The target is a Cro/C1-type HTH DNA-binding domain-containing protein from Treponema.

Target sequence: MNLSAYIKQQGISVYSLSKKSAVPYTTLCSICNGTADVMECRVNTLVKIADSLGVNLLDLINSSLALPQKYNFINDEIRIEFTDLPKALKNTIKELEEYDRNNDTMFYECADMLYMMADRFLKDGAIDSETRDKLIMKYPIA

Starting binder: GPIKIEYDPDSPDYPYIIEFNKEDEDIRRVVFRIVYLIFEYYREKGYDAVHRTEGDRIYIATEPR

In silico complex, binder last:
Amino acid sequence: MNLSAYIKQQGISVYSLSKKSAVPYTTLCSICNGTADVMECRVNTLVKIADSLGVNLLDLINSSLALPQKYNFINDEIRIEFTDLPKALKNTIKELEEYDRNNDTMFYECADMLYMMADRFLKDGAIDSETRDKLIMKYPIA
Amino acid sequence: GPIKIEYDPDSPDYPYIIEFNKEDEDIRRVVFRIVYLIFEYYREKGYDAVHRTEGDRIYIATEPR
């Protein structure tokens, strides 16, 4: 999530933030567009933005880095509608995401179990075959 | 043994605890098969089993479907 998405989520404009934070409008636009490197911004500029949004500075920096999410195991190009999944699948996916963040090879054993669960939910009619196939592609075994 | 399973049905948070050596890949494979079997067992009874990993332990709780 970049700064622009964060501002939209909170329901304020870039112009309004510029006035409230005393940060120039063009500076905010450059950060929102990803053309300005957050690591090259002065710390006090980032503090002004964070204070005006009422958010933690580290959260602002992380969302403003505009770096692609790097995954160790997960194929992020595969998109699955998470909210429609059975609860046990959602829970297992959250564990897989934690293994992925930690570069923990237990990801592979957990993914194998995810495949078994997905096959069971397919058999029960709780997910369709397209969803099962996407789960297998998104959370691969080695 | 290399896998220790504890069951406490009176536990408020997690009736199953599986202790194992997470550095042993063969043991990890067996452990996740056990987790799946617990999931299958409870699903047949109308519950979902969910798990949480913490170090060399997997905690398993059951929830109504």

All structures and binding effects here are predictions, drawn from computer-generated interfaces rather than measurements.

## Mutant 1: position 51

The predicted binding outlook for H51->W is positive. On binder strand 3, histidine makes a backbone hydrogen bond to target N91 and rests against T92 and E95. Tryptophan keeps these contacts, hydrogen-bonds to T92 and reaches target C110 and M113, although binder E63 stops packing against target K87. The larger ring probably helps by covering nonpolar surface that histidine cannot reach. This mutant becomes the baseline.

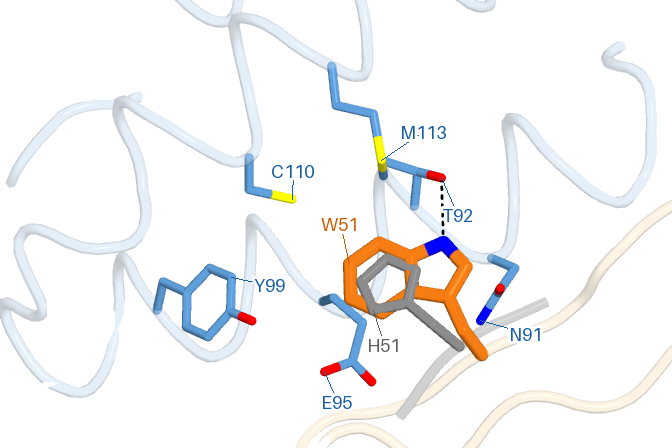
H51->W, with the old side chain gray, the new one orange, and target N91, T92, E95, Y99, C110 and M113 blue. These views use one predicted model apiece and draw its polar contacts as dashes; the description keeps to bonds found in a majority of the models.

## Mutant 2: positions 28 and 29

In the model, R28->Q with R29->D renders the binder far less sticky toward the target, and no reliable bound arrangement emerges. On binder helix 1, R28 forms a salt bridge with target E109, hydrogen-bonds to T105 and lies against M106, while R29 only grazes E109. Removing positive charge and adding negative charge near this glutamate could both hurt. Neither mutation is kept.

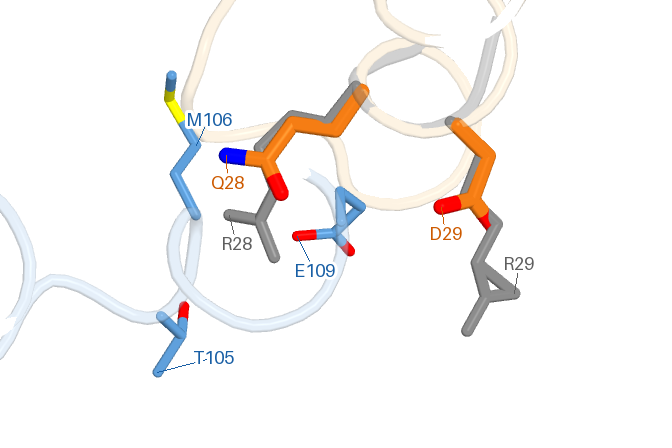
R28->Q and R29->D overlaid on the baseline pose, near target T105, M106 and E109.

## Mutant 3: positions 28 and 63

For R28->D with E63->Q, the computed consequence for complex formation is a large loss. Aspartate would face target E109 with a like charge, and glutamine on binder strand 4 cannot keep E63's salt bridge to target K87. The model cannot place this binder with confidence, and either change could be responsible. The baseline stands.

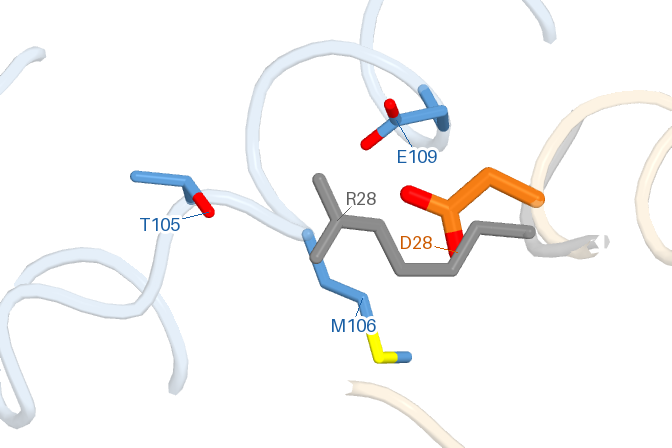
R28->D overlaid on the baseline pose, near target T105, M106 and E109.

## Mutant 4: positions 25 and 28

Incorporating E25->Q and R28->E is predicted to reduce affinity sharply, leaving the complex unresolved. Neutralizing binder E25 should ease repulsion from target E109, but E28 introduces another negative charge there. Every replacement of R28 so far fares badly, suggesting that its charge and reach matter, though none is tested alone. The pair is discarded.

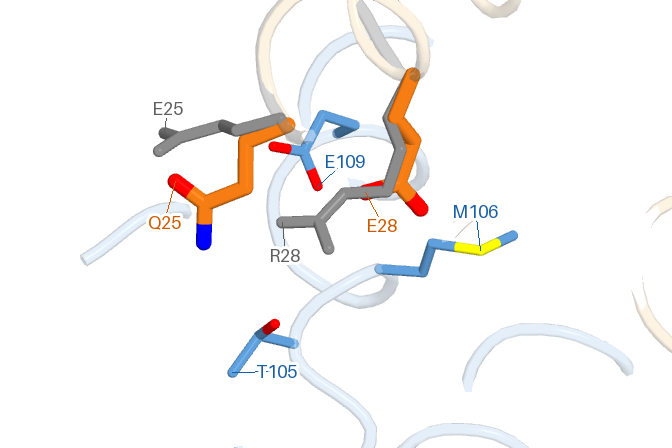
R28->E and E25->Q overlaid on the baseline pose, near target T105, M106 and E109.

## Mutant 5: position 11

The predicted outlook for S11->A is neutral. Neither serine nor alanine in this binder loop touches the target consistently, so the hydroxyl appears dispensable. The baseline keeps S11.

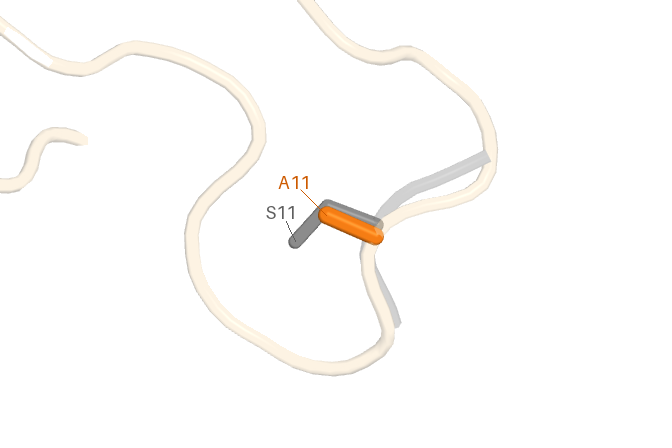
S11->A, with no target residue near enough to draw.

## Mutant 6: position 44

As modelled, E44->Y makes the binder much less sticky, with no dependable docking. E44 on binder helix 1 forms a salt bridge with target R120, which a neutral tyrosine cannot do. This single mutation suggests that the charge pairing matters, though the ring's bulk may also interfere. E44 stays.

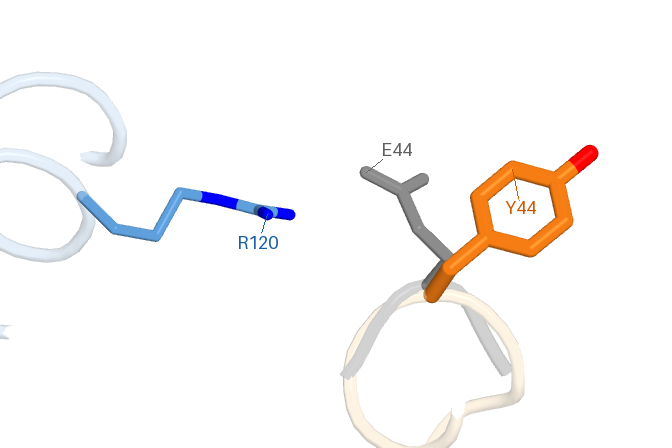
E44->Y beside target R120.

## Mutant 7: position 39

F39->L brings a large predicted loss in complex formation, and the binder's placement becomes uncertain. F39 on binder helix 1 nestles against target A88, M117 and F121. Leucine is also hydrophobic, but smaller and not flat, so this patch seems to need the size or shape of an aromatic ring. F39 stays.

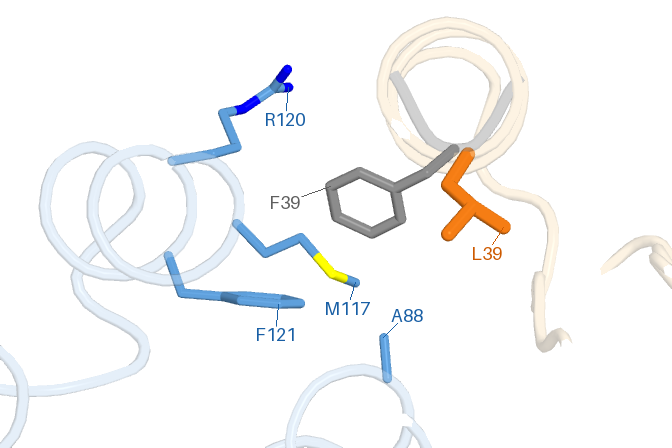
F39->L overlaid on the baseline pose, near target A88, M117, R120 and F121.

## Mutant 8: positions 52 and 53

Incorporating R52->N and T53->A is expected to cut affinity steeply, and no convincing complex forms. On binder strand 3, R52 only brushes target E95. T53 bonds to E95 through both backbone and side chain, and hydrogen-bonds to and leans on target Y99. Losing its hydroxyl is the likelier cause, but R52's charge may also contribute. Both mutations are dropped.

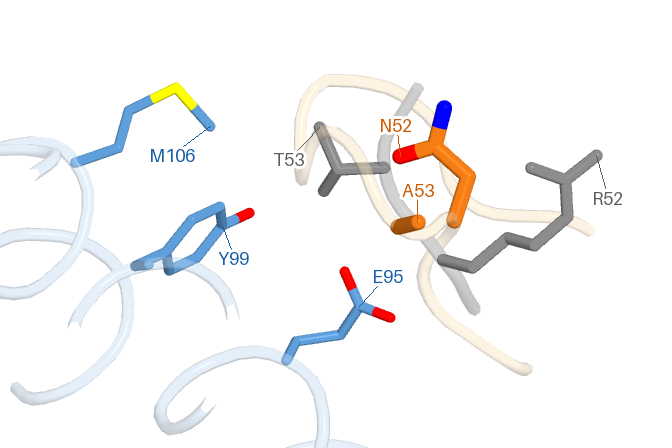
T53->A and R52->N overlaid on the baseline pose, near target E95, Y99 and M106.

## Mutant 9: positions 32 and 48

The predicted outlook for F32->M with D48->S is strongly negative, with no trustworthy bound structure. F32 on binder helix 1 sits among target Y99, M106, E109, C110 and M113, whereas binder D48 has no lasting contact in this baseline. Flexible methionine plausibly fills that site less well than a rigid ring, though the mutations are not separated. The baseline stands.

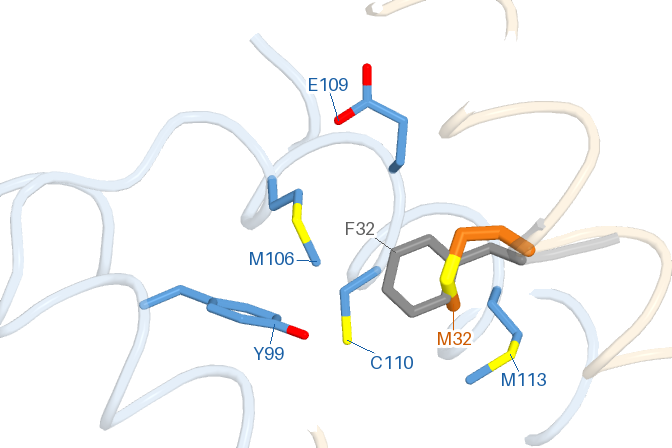
F32->M overlaid on the baseline pose, near target Y99, M106, E109, C110 and M113.

## Mutant 10: positions 15 and 43

In the model, P15->M with R43->Y renders the binder far stickier. R43 on binder helix 1 packs against target R120 and F121 and forms a salt bridge with D124, but it also holds a positive charge close to R120. Tyrosine preserves the packing and hydrogen-bonds to D124 without that repulsion. Binder E63 also regains its packing against target K87.

Position 15, on binder strand 2, has no stable target contact before or after. Tyrosine therefore offers the readier explanation, but replacing a strand proline could help the binder's fold. Both mutations enter the baseline.

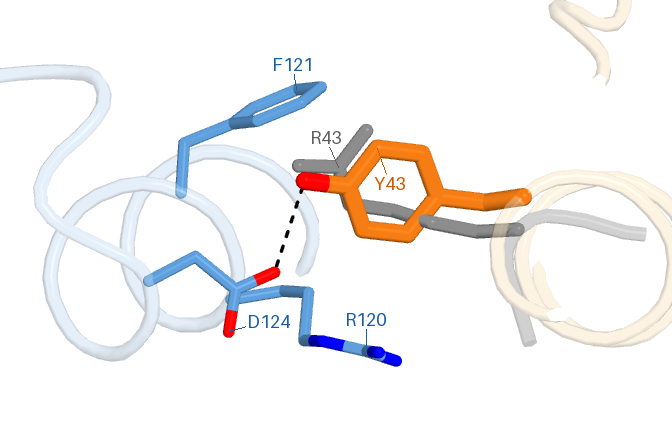
R43->Y beside target R120, F121 and D124.

## Mutant 11: position 48

For D48->N, the computed consequence for complex formation is a loss. In the new baseline, D48 on binder strand 3 packs against target K87, while asparagine scarcely reaches it. The two side chains are similar in size, so attraction between the acid and the lysine may be what is lost. D48 stays.

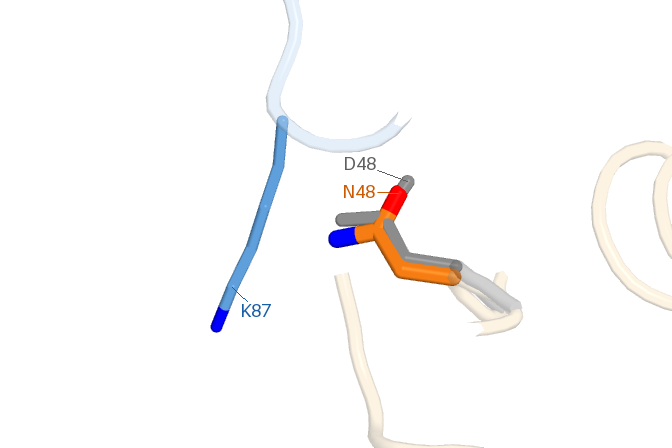
D48->N beside target K87.

## Mutant 12: positions 39 and 43

Incorporating F39->K and Y43->N is predicted to reduce affinity greatly, leaving no credible binding arrangement. Both binder rings normally contact target F121. Lysine would bring charge into the nonpolar patch around target M117, and asparagine is probably too short to reproduce tyrosine's packing and bond to target D124. Neither is kept.

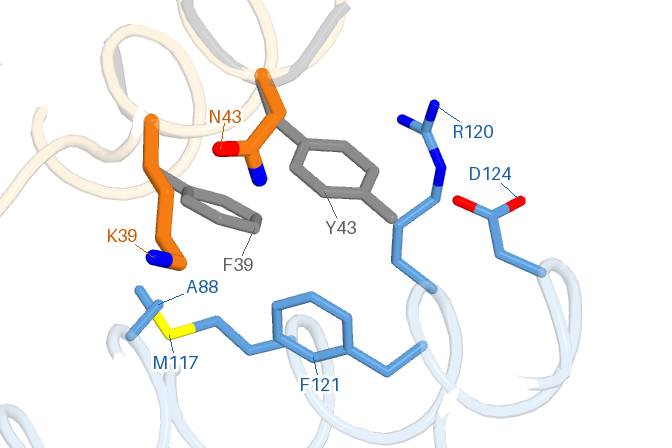
Y43->N and F39->K overlaid on the baseline pose, near target A88, M117, R120, F121 and D124.

## Mutant 13: positions 32 and 50

The predicted outlook for F32->H with V50->E is strongly negative, and the model settles on no clear complex. Histidine retains a ring but is smaller and more polar, probably a poor match for target M106, C110 and M113. Binder V50 only skims target K87 and N91, although a glutamate there could have its own cost. The baseline stands.

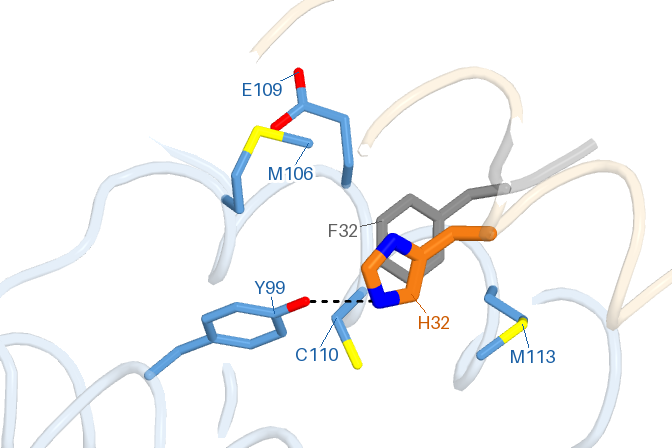
F32->H among target Y99, M106, E109, C110 and M113.

## Mutant 14: position 1

As modelled, G1->N leaves the binder about as sticky as before. The binder's first residue makes no persistent target contact in either form. G1 stays.

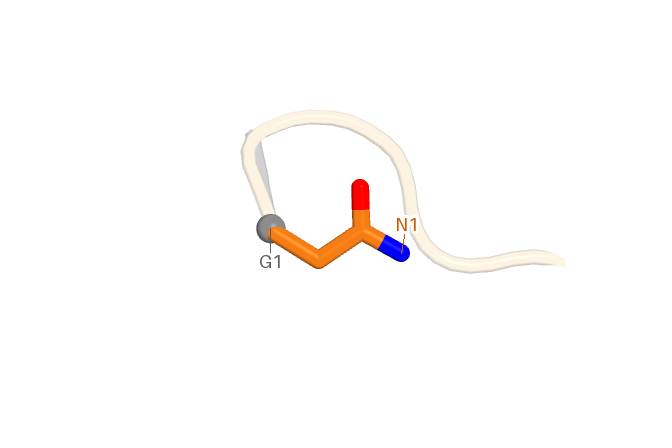
G1->N, with no target residue near enough to draw.

## Mutant 15: position 37

L37->M makes essentially no predicted difference to complex formation. Although it lies on the binder's contacting helix, neither leucine nor methionine here engages the target steadily. L37 stays.

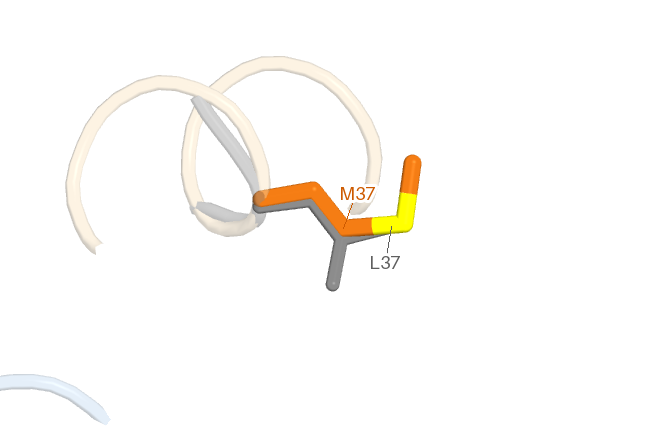
L37->M, with no target residue near enough to draw.

## Mutant 16: position 49

Incorporating A49->M is predicted to boost affinity. Alanine on binder strand 3 just grazes target N91, while methionine also reaches lightly toward target A88 and M117. Meanwhile, binder W51 loses a hydrogen bond to N91, though its backbone bond remains, and binder E63 no longer packs against target K87. Methionine may fill spare room, but such faint contacts do not fully explain the gain. The mutation is kept.

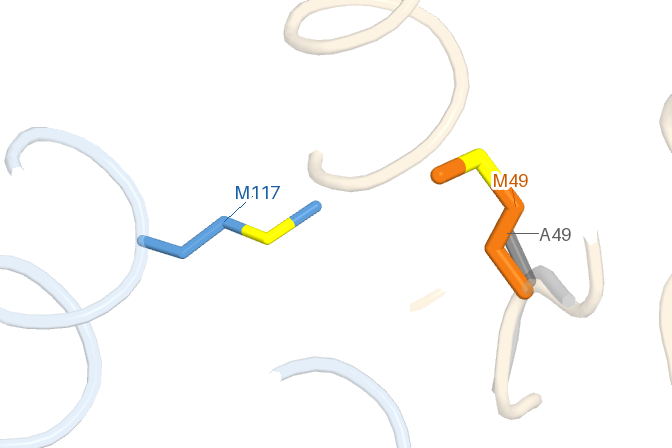
A49->M beside target M117.

## What the predictions favor

The best design combines P15->M, R43->Y, A49->M and H51->W. Its modelled interface is confident, and it is predicted to bind far better than the starting binder.

Final binder: GPIKIEYDPDSPDYMYIIEFNKEDEDIRRVVFRIVYLIFEYYYEKGYDMVWRTEGDRIYIATEPR

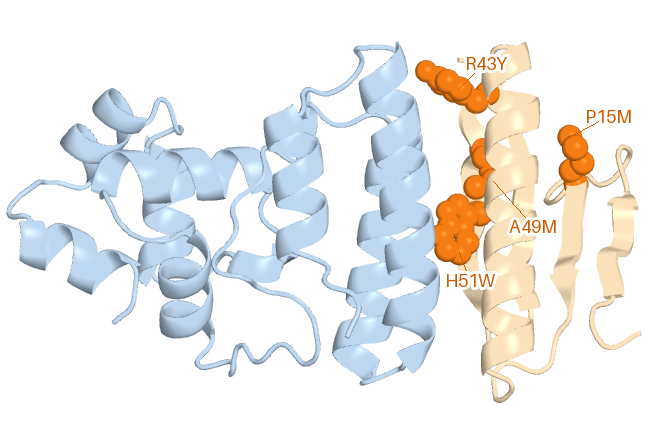
The final complex, with the target pale blue, the binder pale orange and the mutated side chains as orange spheres.

The predictions favor large aromatic side chains against the target's methionine-rich helical surface: binder F32 near target M106, C110 and M113, F39 near M117 and F121, and W51 reaching C110 and M113. Binder V35 and Y36 also cover this surface, but remain untested. Methionine is preferred to alanine at binder position 49.

Around that core, they favor matched polar partners: binder R28 with target E109, E40 and E44 with R120, D48 and E63 near K87, T53 with E95 and Y99, and a neutral Y43 with D124. Support is most direct for E44 and D48, which are each mutated alone.

The changes to avoid are shrinking or adding polarity to the core rings, removing paired charges, and placing like charges beside target E109 or R120. The substitutions tried at binder positions 1, 11 and 37 offer no predicted benefit.